User: The target is Lon protease from Photobacterium damselae.

Target sequence: MSQHIPLLLQKRHILPTGRMFIRILPGVQTETLKASLEDCSELGICMYENTDKDQRFYHIATRVHVDDFDLAIYDNSLTINISGIDNGFINEIRQDHEGVIWGDYSSIPKWQEMKTQQTHKLLAERLEIMYRSHPELAQQHQEKQFDNLTWLCQRWLEILPLPTSEKQLLINRPNCLDTCDYLMSMMLEPH

Starting minibinder: MWRRFRSAREIREYLRENFDGFLEDPISPDALEQIIYFQGLGLEFEFSRDDDGNPYARARRVRR

Predicted complex (target, then binder):
Amino acid sequence: MSQHIPLLLQKRHILPTGRMFIRILPGVQTETLKASLEDCSELGICMYENTDKDQRFYHIATRVHVDDFDLAIYDNSLTINISGIDNGFINEIRQDHEGVIWGDYSSIPKWQEMKTQQTHKLLAERLEIMYRSHPELAQQHQEKQFDNLTWLCQRWLEILPLPTSEKQLLINRPNCLDTCDYLMSMMLEPH
Amino acid sequence: MWRRFRSAREIREYLRENFDGFLEDPISPDALEQIIYFQGLGLEFEFSRDDDGNPYARARRVRR
């Protein structure tokens, strides 16, 4: 069953079980957050990109909870901490009089948990190294699930500098296996 | 401590009483009114100072 939720447009994916800090700009982004709170509705994170001629809107969004709000009183800057619930397909969008984008969100089945096997050891080890090198990424996730292959693939998809369209294709698969294959092929390339 | 405020004036009184020197620093006039608005949407706030000593407010949903 679809629902209309406010959409916060972003250039980086957050995926189910992921966490992210977002600085909320004054204006439309603040109004979008307020809309999500007014109806006890959840917030959708939607990817977009600007092209030479148009703005492209991507159909696979992520429904999130807003876990925390931090407001710097001296300059009124707002940061939110969000966590991913599920992915969904945006069938249509509309814009209201305040500029808030609303999407007709239909949930996509969650990726089933899969256990990390010995053959996936490199994926887990490389992510651990990434987190040690970048504490700001590590701090976003209170519980790290390196033995959960689905979690591992989702965390990699959030970090990788792939084009948004390619990430959208991988996210739209029924489970993590195509993503896992892509990651493994990338990790085995000679350097 | 998480709490709710009735007005920006009440916030200023609370800060004057509980955060020495806080009101002598620059404060966005819109920030206090935004706190009141967000409280109307079911949030409650806690004030603190960051590592640089600047006042900030953290919010959470009021539990039912």

All structures and outcomes here are computed predictions, untested by experiment.

In round 1, does the binder gain or lose affinity with Y37D?

Expert: It gains a great deal of predicted affinity. On the binder's second helix, Y37 rests against target K34 and hydrogen-bonds to target E38. Aspartate instead forms a salt bridge with that lysine, suggesting that a negative charge suits this spot. Y37D is carried forward.

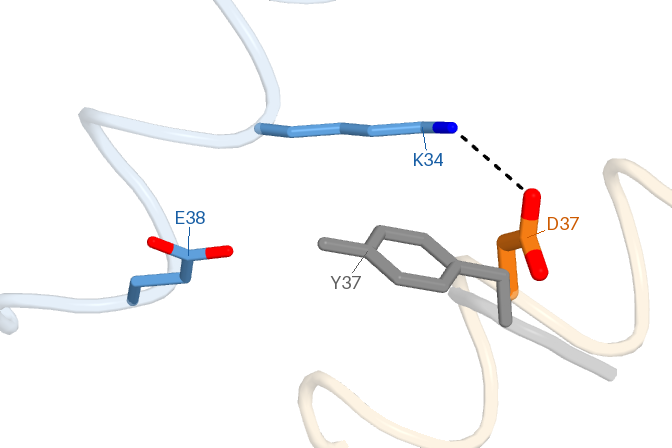
Y37D beside target K34 and E38, with the old side chain gray, the new one orange and target residues blue. Dashes in these pictures mark polar contacts in a single prediction; the text follows the consensus of the predictions, so the two can differ.

User: What is the binding consequence of adding Q34R and I35K?

Expert: Much weaker predicted binding, so both are dropped. On the second helix, Q34 only grazes the target, while I35 lies against target L71. The variant cannot be placed reliably. A charge beside that leucine may be costly, but either mutation could be responsible.

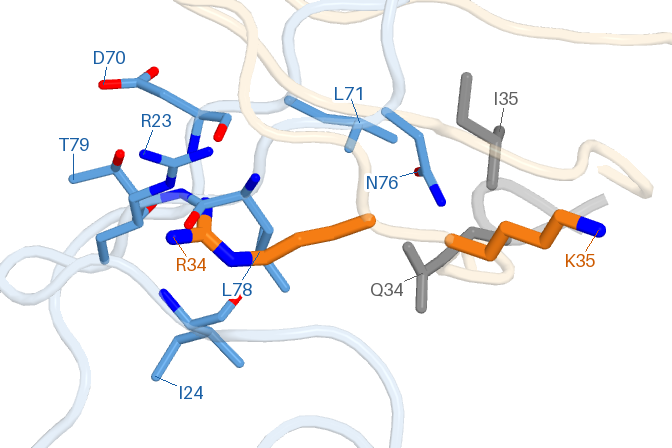
Q34R and I35K overlaid on the earlier pose, near target L71, N76 and L78.

User: How do N54Y and R61F affect the bound state?

Expert: It is predicted to be strongly destabilised, and neither is kept. On the binder's second strand, position 54 still touches target Y74, and F61 leans on target L37, which arginine hardly reaches. However, binder P55 loses its backbone hydrogen bond to target I73, which may contribute.

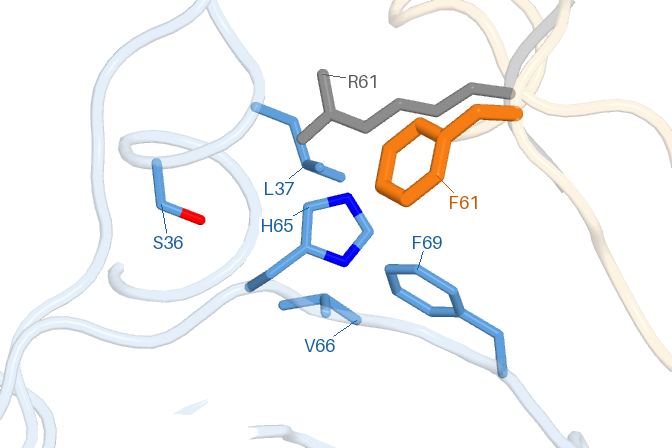
R61F with target L37, H65 and F69.

User: After L15K and R61K, how well does the binder bind?

Expert: Far less well, according to the prediction, so the running best stands. K15, on the first helix, meets target I73 more closely than leucine does, and K61 turns a glancing contact with target L37 into a hydrogen bond to its backbone. These contacts do not explain the loss.

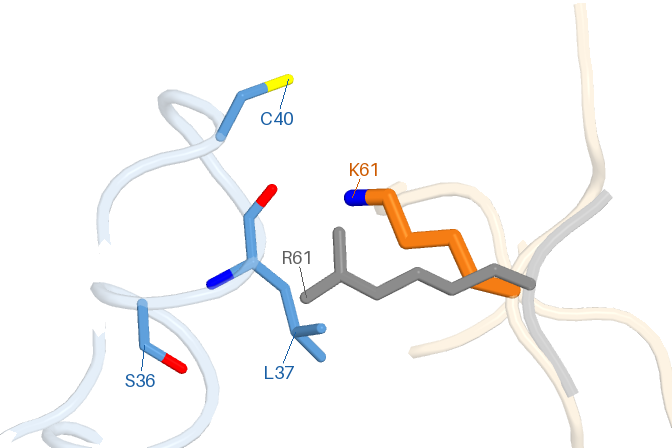
R61K with target S36, L37 and C40.

User: Is binding preserved, improved or reduced following F38E?

Expert: Predicted binding is sharply reduced, so F38 stays. Its ring extends from the second helix to nestle among target L33, K34, L37 and L78. The variant has no dependable pose; a carboxylate probably fits poorly among those leucines.

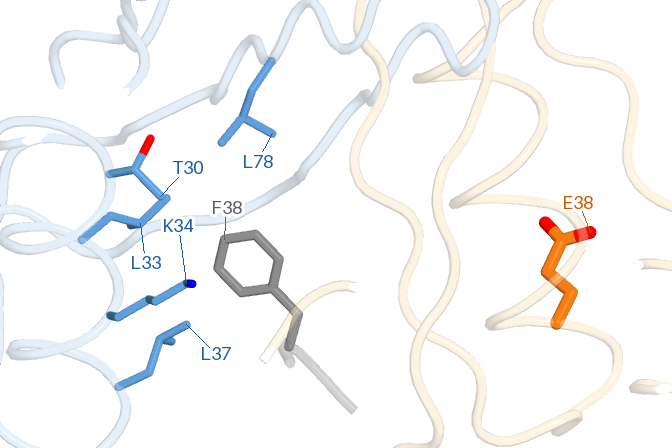
F38E overlaid on the earlier pose, among target L33, K34, L37 and L78.

User: Does the binder gain or lose affinity with Q34N and A59G?

Expert: It gains predicted affinity, and both join the running best. The shorter N34 hydrogen-bonds to target K34 and N76, which glutamine only brushes. On the second strand, G59 keeps the backbone hydrogen bond to target F69 but gives up alanine's packing there. This round alone cannot divide the credit.

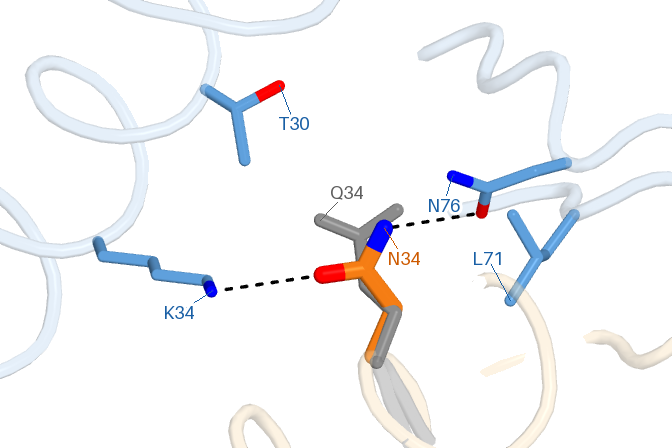
Q34N with target T30, K34, L71 and N76.

User: Summarise what D30S and L43E do to binding.

Expert: Greatly reduced binding is expected, and both are discarded. D30, on the second helix, touches target N76, while L43, on the first strand, touches target F69. The variant's placement is uncertain. A charge against that aromatic ring may be unfavourable, though D30S could also matter.

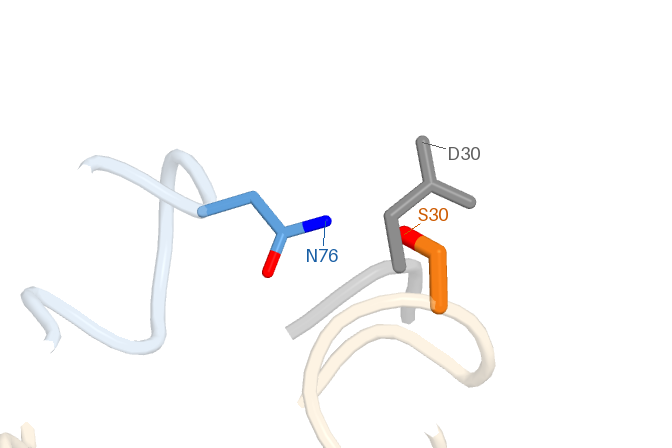
D30S beside target N76.

User: How would you characterise the impact of I27V on the bound state?

Expert: Its modelled stability is essentially unaltered. Either side chain at this binder loop position sits against target I73, so isoleucine's extra carbon seems dispensable. The running best keeps I27.

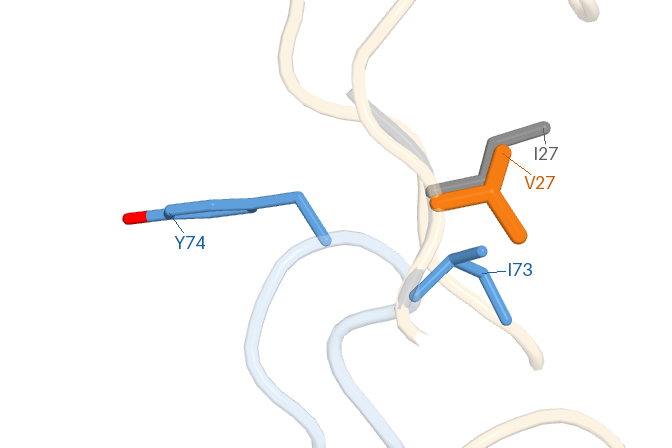
I27V with target I73 and Y74.

User: How well does it bind after A31V and L41N?

Expert: Far less well in the prediction, so neither second-helix mutation stays. V31 keeps alanine's contacts with target L71, I73 and N76, while N41 keeps target K34 and L37 but loses E38. Despite new contacts elsewhere, binder S28 loses its backbone hydrogen bond to target I73. Crowding by valine or poorer packing by asparagine could be responsible.

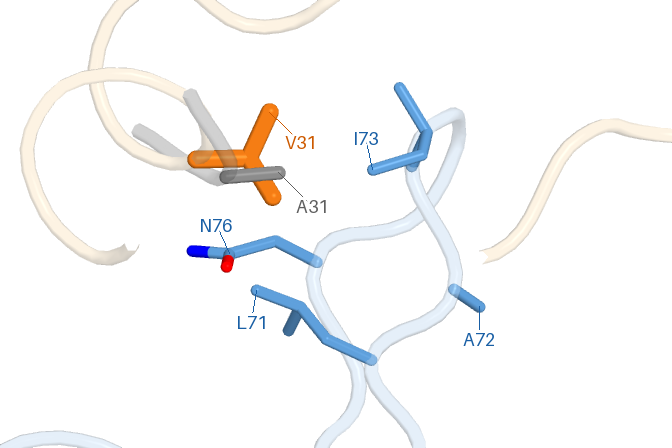
A31V with target L71, I73 and N76.

User: Do D30N and R58E preserve, improve or reduce binding?

Expert: They greatly reduce computed binding and are set aside. Binder D30 touches target N76, and R58, on the second strand, forms a salt bridge with target D70. No reliable pose emerges for the variant. Reversing the charge plausibly creates repulsion, although R58E is not tried alone.

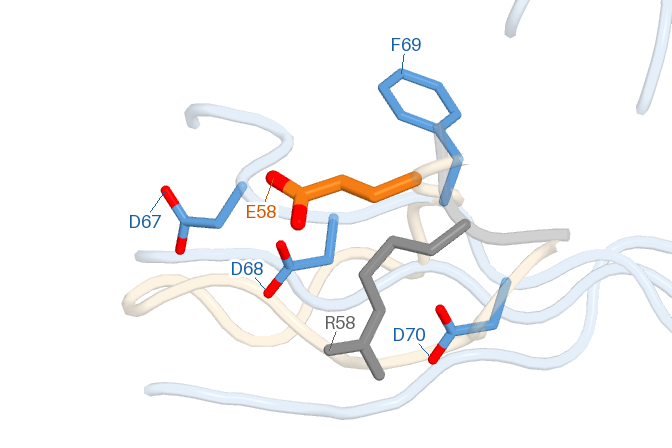
R58E overlaid on the earlier pose, near target D67, D68 and D70.

User: Does the G59A variant gain or lose affinity against the running best?

Expert: It loses a great deal of predicted affinity, so G59 stays. Alanine restores packing against target F69 and keeps the backbone hydrogen bond, so the contacts leave the loss unexplained. This single reversal does show that glycine matters here, perhaps because it allows the strand more freedom.

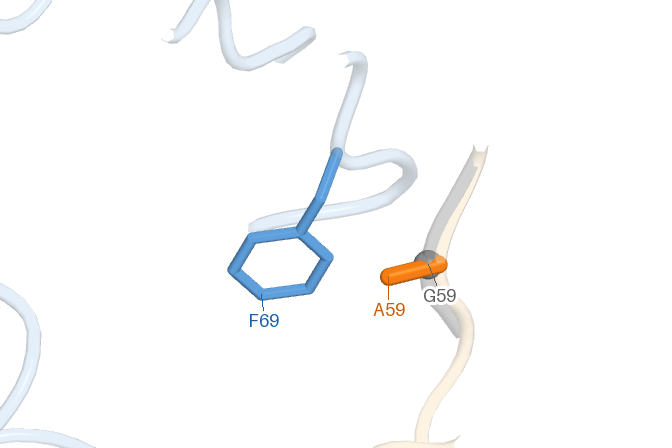
G59A beside target F69.

User: What is the consequence of F22A and R61Y for binding?

Expert: Much weaker modelled binding, and neither is retained. Shrinking F22 removes a binder loop contact with target I73, while position 61 shifts from target H65 to L37. Binder P55 also loses its backbone bond to target I73, so a looser hold on that isoleucine may contribute.

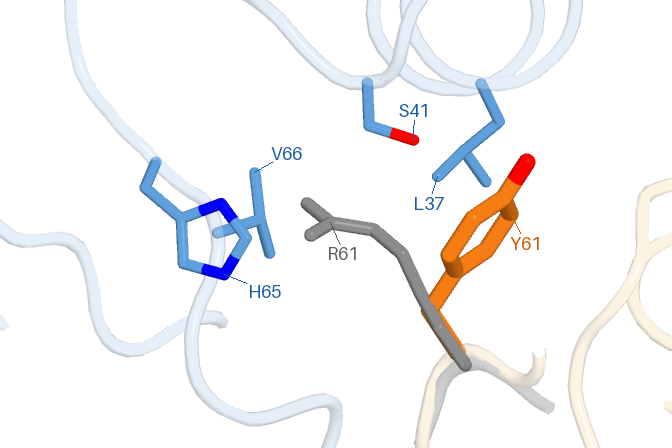
R61Y with target L37, S41, H65 and V66.

User: What impact do L41M and A57K have on the bound state?

Expert: Severe destabilisation is predicted, so both are dropped. Binder L41 lies against target K34, L37 and E38. A57, on the second strand, pairs its backbone with target L71 and touches I73. The variant has no trustworthy pose; lysine may be too large for alanine's place, though methionine could share the blame.

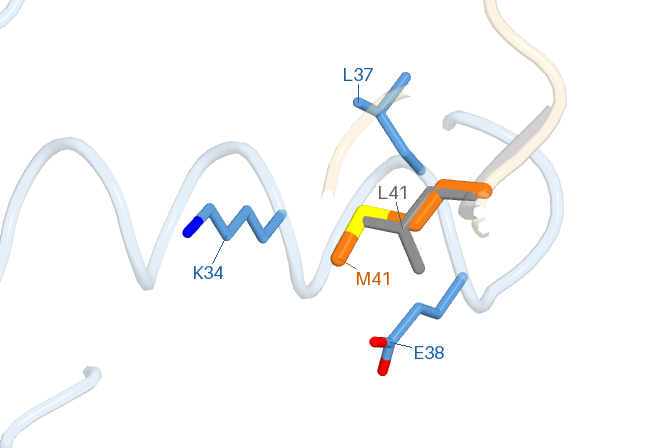
L41M with target K34, L37 and E38.

User: After L43Y, how well does it bind?

Expert: It is expected to bind far less well, so L43 remains. Tyrosine keeps leucine's contact with target F69 and adds target L37, while binder F38 and F45 also reach F69. The added contacts do not account for the decline; the larger, more polar side chain may fit awkwardly.

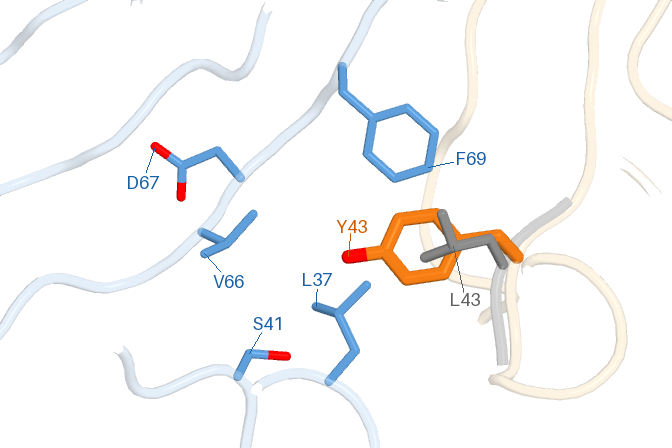
L43Y with target L37, V66 and F69.

User: Is binding preserved, improved or reduced by F38Q?

Expert: Heavily reduced in the prediction, and F38 is retained. The ring that fills the patch around target L33, L37 and L78 is gone, and the variant cannot be positioned with confidence. Since neutral glutamine suffers as glutamate does, lost hydrophobic packing is the likely common cause.

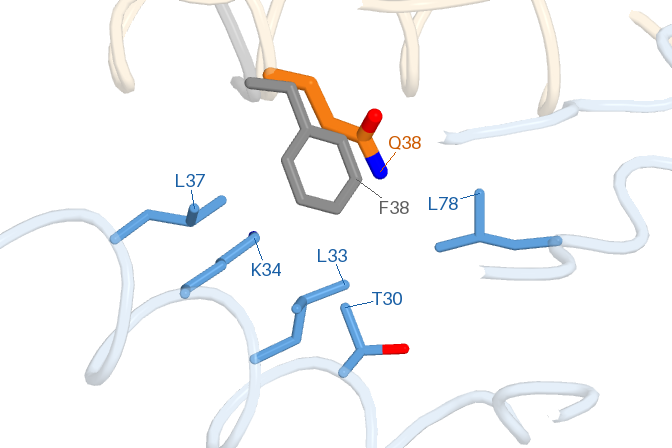
F38Q with target L33, K34, L37 and L78.

User: Is affinity gained or lost with P26L and N54R?

Expert: Predicted affinity is gained, and both are carried forward. In the binder's loop, L26 touches target Y74 less than proline does. Binder R54, unlike asparagine, now rests against that tyrosine, as does I27, and binder L23 adds a backbone hydrogen bond to it. Together these may outweigh losses that include binder R58's salt bridge and P55's backbone bond, but neither mutation can be credited alone.

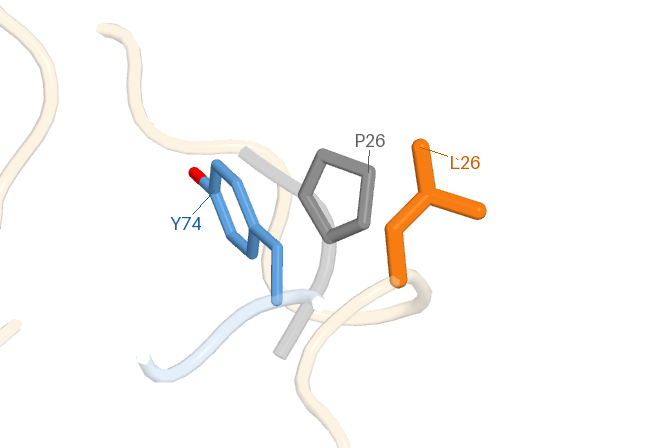
P26L beside target Y74.

User: Summarise the binding consequence of E44D and Y56W.

Expert: Reduced predicted binding, leaving the running best unchanged. Position 44, on the first strand, has no lasting target contact either way. On the second strand, Y56 touches target D70, and tryptophan adds target L71 and A72. The contacts offer no clear reason for the drop.

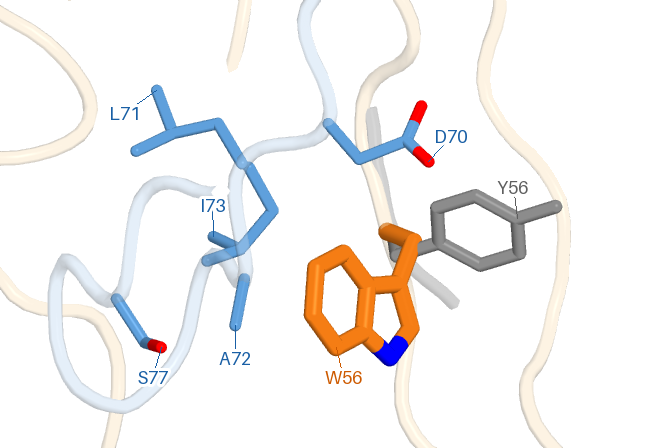
Y56W with target D70, L71 and A72.

User: How do S28T and Y56W affect the bound state?

Expert: It is predicted to be destabilised, so neither is adopted. In the binder's loop, T28 keeps the backbone bond to target I73 and adds another hydrogen bond there, but loses serine's contact with target D75. W56 reaches target Y74, while binder L23 and I27 let go of it. Both tryptophan variants fare worse, which casts suspicion on Y56W without isolating it.

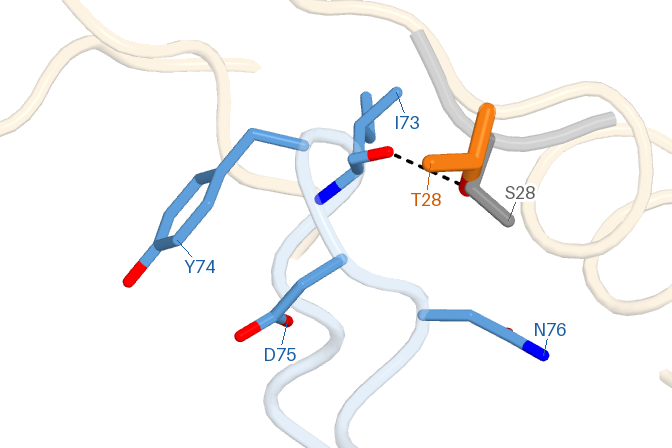
S28T with target I73, Y74 and D75.

User: Which design is best overall, and what does this target want?

Expert: The best carries P26L, Q34N, Y37D, N54R and A59G. It is predicted to bind far better than the start, with a confidently modelled interface.

Final sequence: MWRRFRSAREIREYLRENFDGFLEDLISPDALENIIDFQGLGLEFEFSRDDDGRPYARGRRVRR

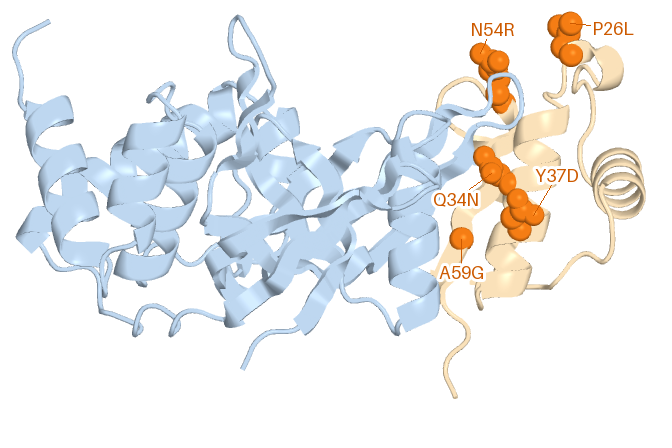
The final complex, with the target pale blue, the binder pale orange and side chains that differ from the start as orange spheres.

The predictions favour a hydrophobic centre: binder F38 among target L33, L37 and L78, supported by I35, L41 and L43. Beside it, they favour aspartate at binder position 37 to pair with target K34, with N34 hydrogen-bonding nearby. The small binder residues A57 and G59 pair their backbones with target L71 and F69, and glycine is strongly preferred over alanine at 59. Binder L23, I27, S28, A31 and R54 gather around target I73 and Y74.

The clearest things to avoid are polar replacements for binder F38 and tyrosine at 43. Paired mutations also suggest caution with charges at 35, 43 and 57, an acid at 58 and tryptophan at 56. Extra contacts alone do not reliably improve predicted binding.